# Minibinder mutations at the PhoU interface

Target, phosphate transport system protein PhoU from Suttonella indologenes: MERIGDECCKIARFLKNSEVELENAIWKELRPATRLAKNLLSRTIDILARNDTEAAYILIKDDEELDVQYHNAIRVISSYMIEDTSKITQGIDVLMAAKALERIGDHCINIAESTIFATEGEDIRKHAKRDIRASSR

Starting binder, 66 residues: MSARERAEDEAERHRVRLGLLRLAKRFLDIIVDRLDDEDDDEETVRAIMEIAPRIVRSQERLKALV

In silico complex, binder last:
């Protein structure tokens, strides 16, 4: 079940309710994860629009980077919170937003997997009817 | 029901899903632009607070088309 809208609402609420300016260095730690999630969304749109299973396989292979960026965010934000406890609330908000971005990436992977499943099931059915297993390409 | 009605529902799911993903991408574009110090904080928050419910409505419509 796709919940990308729920994750976007979480991110928007964290940004709206933040007591700290968005220019803050802590919020800049979202930049790599946000760029990666945007890249995954762009590729997923193309996969879905074109039923492009080759691109879907590539996207699934590439999915680890967003999880890495989330874990990197944990490390960096934890350092900020340890250094200055007044930043704990802001740090938690950023980490929750980063987790929501990671979950958006998971939904992109699920869509790519579903595209492969639907397309490959259809291809198997077509091959069975055509009796053309060994035809050149 | 009919094969035609199922095909129409599948086409609508496809359109709604593409629209949802495009709105989500636009949502993230706005955040990236702000994190690059290109946009105002208040304008950014206003824009994403407007877009996010639209994504949820698309998500709910997608669930209704099961």
């Amino acid at each position: 079940m796709e919940r990308i809208g729920d994750e976007c609402c979480k991110i928007a609420r964290f940004l709206k309710n933040s007591e700290v300016e968005l220019e803050n260095a802590i919020w800049k730690e979202l930049r790599p994860a946000t760029r990666l999630a945007k890249n995954l969304l762009s590729r997923t749109i193309d996969i879905l629009a074109r039923n492009d299973t080759e691109a879907a396989y590539i996207l699934i292979k590439d999915d680890e980077e967003l999880d890495v960026q989330y874990h990197n965010a944990i490390r960096v934000i934890s350092s900020y919170m340890i250094e200055d406890t007044s930043k704990i609330t802001q740090g938690i908000d950023v980490l929750m937003a980063a987790k929501a971005l990671e979950r958006i990436g998971d939904h992109c992977i699920n869509i790519a997997e579903s595209t492969i499943f639907a397309t490959e099931g259809e291809d198997i059915r077509k091959h069975a009817k055509r009796d053309i297993r060994a035809s050149s390409r | 029901m009919s094969a035609r009605e199922r095909a129409e529902d599948e086409a609508e799911r496809h359109r709604v899903r593409l629209g949802l993903l495009r709105l989500a991408k636009r949502f993230l574009d706005i955040i990236v632009d702000r994190l690059d110090d290109e946009d105002d904080d208040e304008e950014t928050v206003r824009a994403i607070m407007e877009i996010a419910p639209r994504i949820v409505r698309s998500q709910e419509r997608l669930k209704a088309l099961v």

Two binder helices lay across a largely helical site. Helix 1 followed the target from W27 to A49, past hydrophobic L41, I45 and L48 and basic R31, R35 and K38. Helix 2 covered the target's N-terminal stretch, from M1 to about L22.

All structures and changes in binding described here were predicted, and none was measured. Each mutant was built on and compared with the baseline, the best design up to that point. Residues belong to the binder unless marked as the target's.

## Along the target's N-terminal helix

L20R with V45E lowered predicted affinity. L20 had rested against target I4, whereas arginine found no lasting partner, and E45 only grazed target K16, which valine had packed against. Lost nonpolar packing is a plausible cause, though the two mutations were not separated. Placing an acid beside the lysine did not produce a salt bridge.

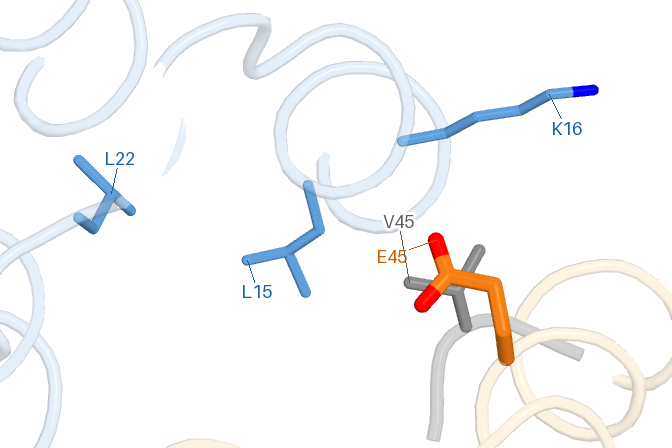
V45E beside target L15, K16 and L22, with the old side chain in gray, the new one in orange and target residues in blue. Each close-up shows one of several predicted models, with close polar atoms joined by dashes; some don't hold up in repeat predictions, and the text doesn't count them.

R34N with D41E left predicted affinity about the same, so the starting design remained the baseline. Both original side chains had leaned on target L22. Afterwards N34 just brushed target W27, and E41 hardly reached target L22, suggesting that the original contacts with that leucine contributed little.

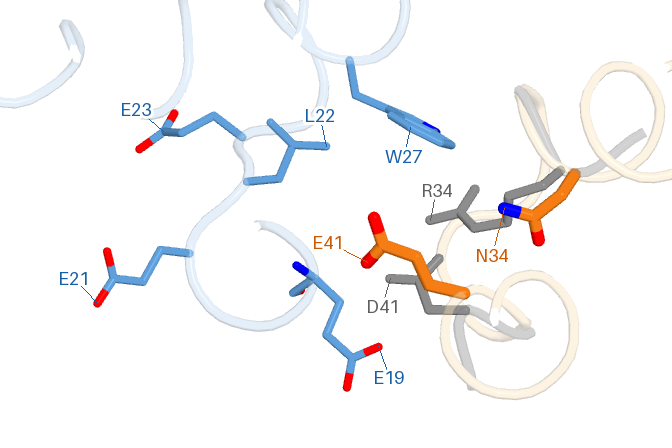
D41E and R34N with target E19, E21, L22, E23 and W27.

The mutant carrying M49F and L62N had lower predicted affinity. Phenylalanine kept methionine's contacts with target A12 and K16, while N62 gave up a marginal contact with target E2. Elsewhere, L20 left target I4, V45 left target K16, and Q59 lost its hydrogen bond to the backbone of target D6. A rigid ring or asparagine's poor helix propensity might have shifted the binder, but neither was tested alone.

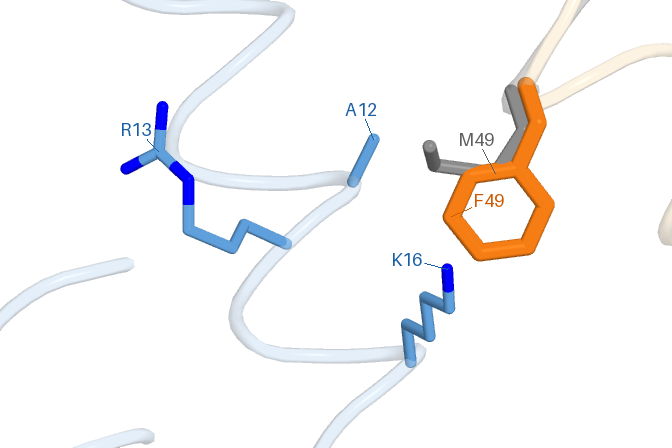
M49F with target A12, R13 and K16.

With A24L and V56I, predicted affinity was far lower. A24 had sat against target L41, and leucine reached target I4 as well. I56 added target C9 to valine's contact with target G5. Yet L20 parted from target I4, F27 from target A12 and I48 from target L15. One reading is that extra bulk, perhaps at the small position 24, propped the surfaces apart. New contacts at a mutated residue can come at its neighbours' expense.

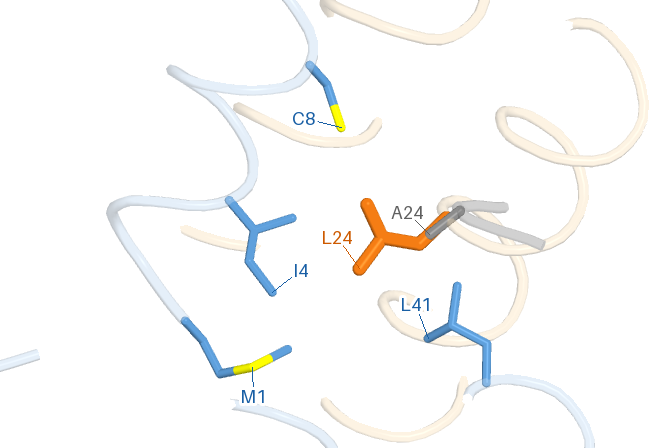
A24L among target M1, I4, C8 and L41.

Q59E made no appreciable difference to predicted affinity. Glutamine had packed against target E2 and R3 and hydrogen-bonded to the backbone of target I4, G5 and D6, as well as to that aspartate's side chain. Glutamate lay against target R3 and I4 and kept the backbone bonds to target I4 and G5. Either side chain can accept hydrogen bonds from the exposed amides at the start of a helix, which may explain the tolerance.

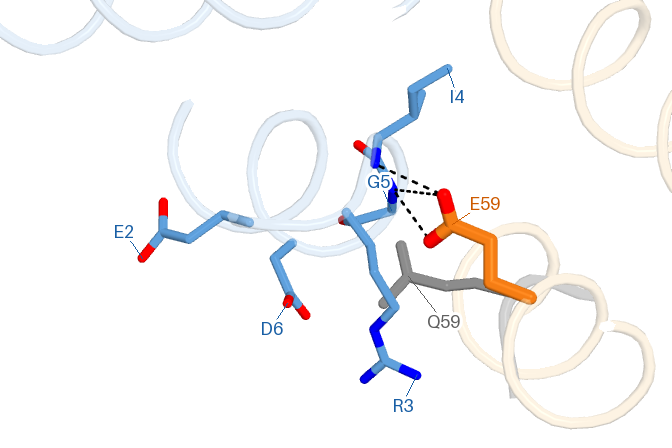
Q59E with target E2, R3, I4, G5 and D6.

## Helix 1 and the middle of the site

L28Y gave a lower predicted affinity. Leucine had nestled among target T34, A37, K38, L41 and L101. Tyrosine kept target L41 and L101 but exchanged the rest for target C8, I11 and I104. The longer, flat side chain apparently could not occupy leucine's niche, and its new surroundings did not compensate.

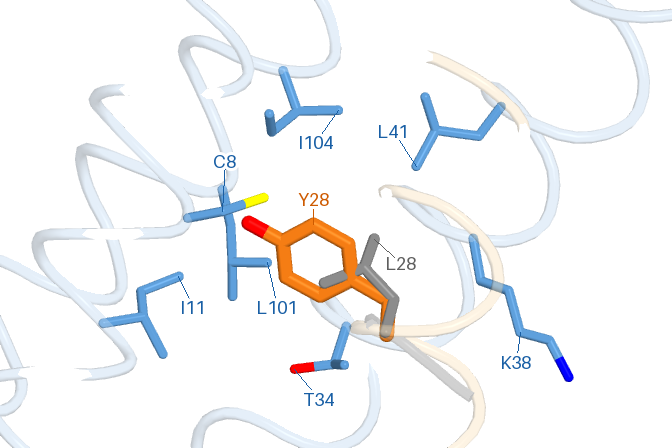
L28Y among target C8, I11, T34, K38, L41, L101 and I104.

After R17Y, predicted affinity was lower than the baseline's. Both residues touched target L48, but tyrosine traded arginine's salt bridge to target E2 for packing against target I111. A24 and L28 also lost touch with target L41. The cost could have come from the missing charge pair, the rearranged central packing, or both.

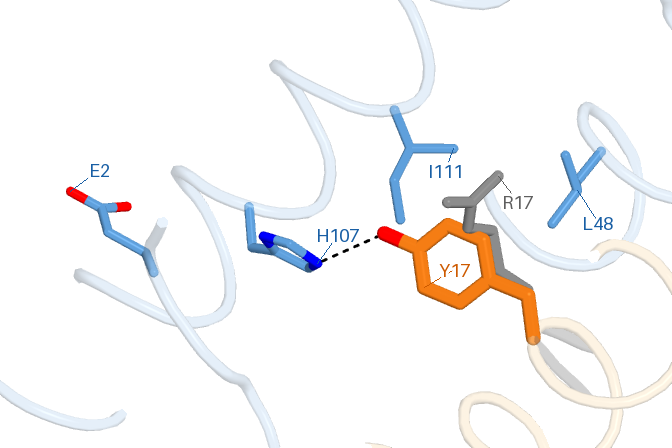
R17Y with target E2, L48, H107 and I111.

Combining L20M and F27L lowered predicted affinity. Position 20 moved from target I4 to target E2. F27 had spanned target C8, I11 and A12, and the smaller leucine no longer reached target I11. Nearby residues repacked, with I31 picking up target I11 while A24 and L28 lost target L41. Both mutations preserved hydrophobicity, so side-chain shape probably mattered.

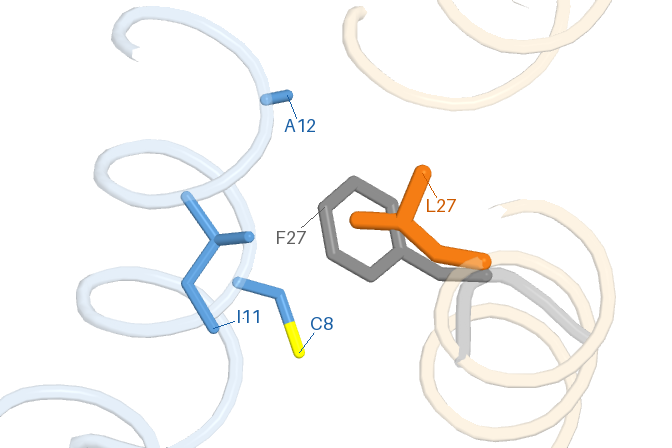
F27L with target C8, I11 and A12.

## Contacts across both helices

V32I with P53A left predicted affinity essentially unchanged. Isoleucine kept valine's contacts with target T34 and R35 and added target K38. Proline had only skimmed target C9, and alanine had no regular partner. Neither the added methyl group nor the removal of a helical proline showed a net benefit in this pairing.

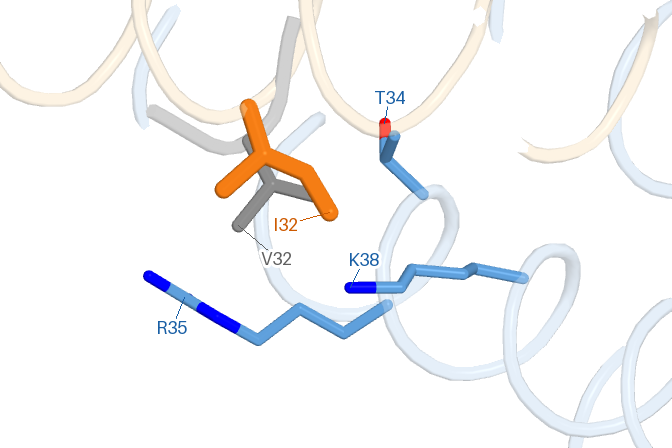
V32I with target T34, R35 and K38.

For D41M with M49W, predicted affinity stayed level with the baseline, still the starting design. M41 extended the aspartate's contact with target L22 to target L15 and E19. W49 remained against target K16, but hydrogen-bonded to the backbone of target A12 where methionine had packed. The mutations may each have been neutral, or their effects may have cancelled.

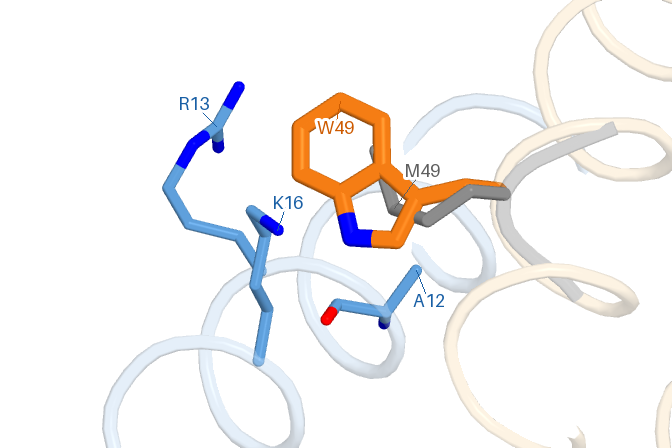
M49W with target A12, R13 and K16.

R34Y with K63H gave a higher predicted affinity, and both were carried into the new baseline. R34 had lain against target L22, while tyrosine only brushed target V20. At position 63, lysine's packing against target M1 gave way to a hydrogen bond from histidine to the backbone of target E2. That bond may have helped secure the end of helix 2, but the gain could not be assigned to either mutation alone.

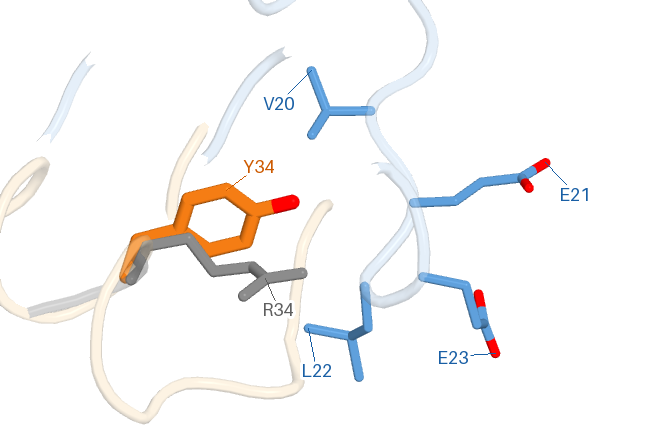
R34Y with target V20, E21, L22 and E23.

F27L with V45L took predicted affinity lower. Of phenylalanine's partners, target C8, I11 and A12, leucine retained only the cysteine. L45 added target L15 to the existing contact with target K16, but I48 lost target L15 and A52 lost target C8 and C9. Both mutants containing F27L fared worse, which suggests that the broad ring suited this patch, although F27L was never made alone.

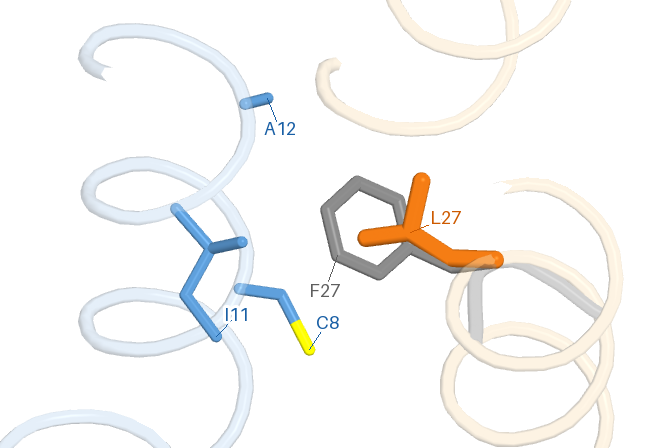
F27L beside target C8, I11 and A12.

## The binder's loop and the edges of the site

D36Y had little effect on predicted affinity. Aspartate's salt bridge to target R35 became a hydrogen bond from tyrosine, which also packed against target R31. Arginine offers a packing surface as well as a charge, so the two arrangements may have been of similar value.

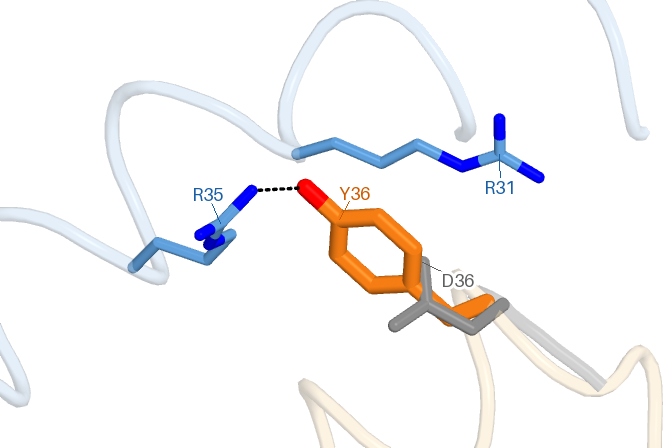
D36Y with target R31 and R35.

With D40A, predicted affinity was about the same. Neither aspartate nor alanine at this loop position made a persistent contact with the target, consistent with a side chain outside the interface.

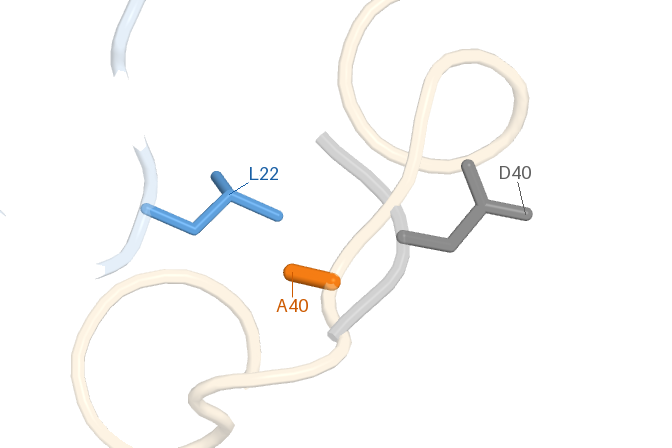
D40A with target L22.

L18V with E38A produced no clear change in predicted affinity. L18 had touched target I45, L48 and A49, whereas valine reached only target L48. In the loop, E38 had no stable partner and alanine just grazed target E23 and K28. L21 gained a contact with target T44, which may have offset the reduced packing at position 18.

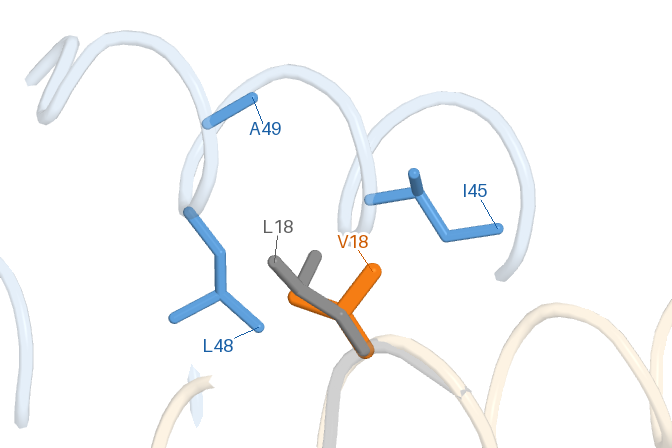
L18V with target I45, L48 and A49.

V56K roughly matched the baseline in predicted affinity. Lysine kept valine's contact with target G5, reached target C9 and formed a salt bridge with target D6. Meanwhile V45 lost target K16, I48 lost target L15 and Q59 lost target E2. Those losses, or the cost of stripping water from the charges, may have absorbed any benefit.

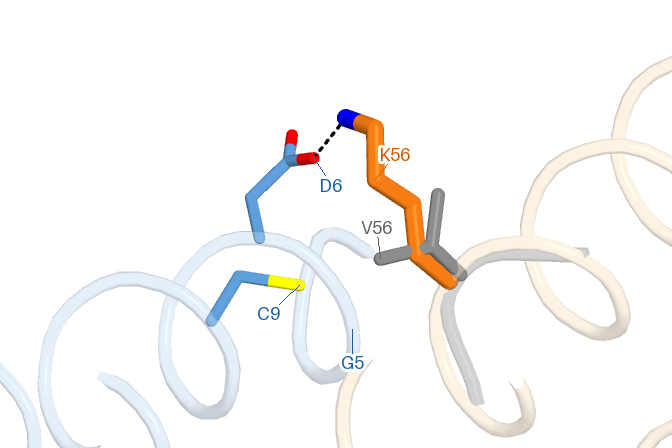
V56K with target G5, D6 and C9.

D41L led to higher predicted affinity and joined the baseline. Aspartate had scarcely touched target E21, while leucine settled against target L15, S18 and E19. Nearby, D37 gained a salt bridge with target K28 and V45 reached target E19, although some helix 1 contacts were lost, including I31 with target L15. As the only mutation, D41L accounted for the gain, plausibly by seating the start of helix 2 more snugly. Glutamate and methionine here had brought no gain in double mutants of the starting design, so hydrophobicity alone may not have been enough.

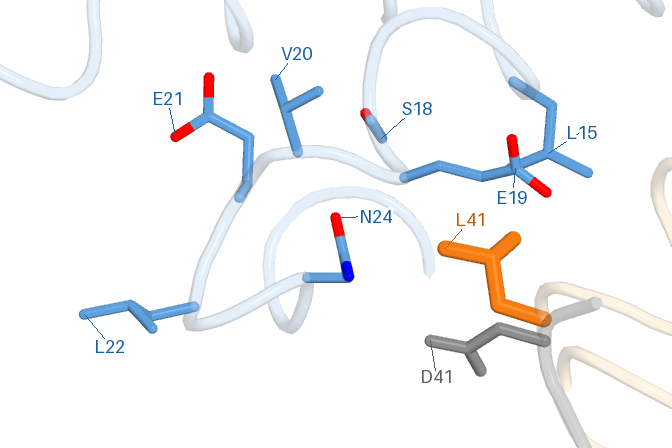
D41L with target L15, S18, E19, V20, E21, L22 and N24.

E43A left predicted affinity much as it was and was not kept. Neither side chain engaged the target. The salt bridge between D37 and target K28 disappeared, as did packing of Y34 on target L15 and L35 on target T34, suggesting that these contacts were not essential.

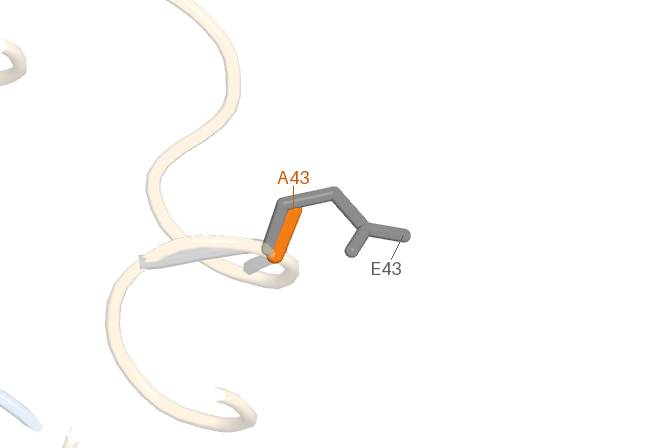
E43A, with no target residue close enough to be drawn.

## The whole interface

The best design carried R34Y, D41L and K63H. Its predicted affinity was higher than that of the starting design, and its interface was modelled with confidence.

Final binder: MSARERAEDEAERHRVRLGLLRLAKRFLDIIVDYLDDEDDLEETVRAIMEIAPRIVRSQERLHALV

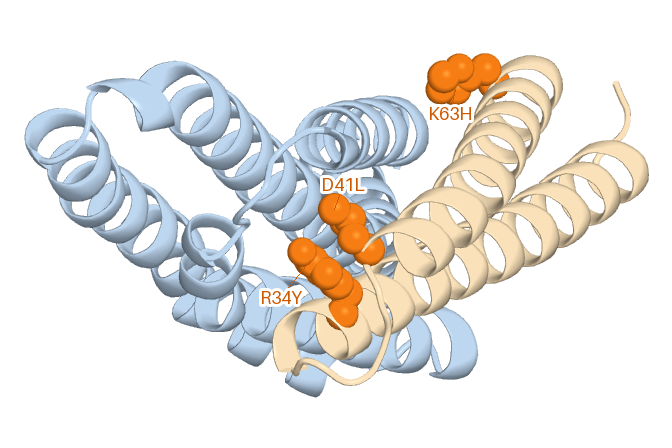
The final complex, with the target in pale blue, the binder in pale orange and the side chains changed by R34Y, D41L and K63H as orange spheres.

The predictions favored a closely fitted hydrophobic centre: an aromatic ring at position 27 over target C8, I11 and A12, leucine at 28 against target A37, K38 and L41, a small residue at 24, and leucine at 20 on target I4. Of these, only position 28 was mutated alone. L21, I48, A52 and I55 supplied further packing, and D29 paired with target K38, but none of them was varied.

Around that centre, the predictions favored leucine at 41 against target L15, S18 and E19, arginine over tyrosine at 17, and Y34 together with H63. Glutamine and glutamate both served at 59 as hydrogen-bond acceptors for the backbone of target I4 and G5. Positions 18, 32, 36, 38, 40, 43 and 53 tolerated the mutations tried, and 56 tolerated lysine.

The predictions argued most strongly against added bulk at 24 and 56 together. They also disfavored tyrosine at 28, the pairs that shrank F27, charged residues at 20 and 45 together, and M49F with L62N. An extra contact or salt bridge did not by itself signal higher predicted affinity, particularly when neighbouring packing was lost.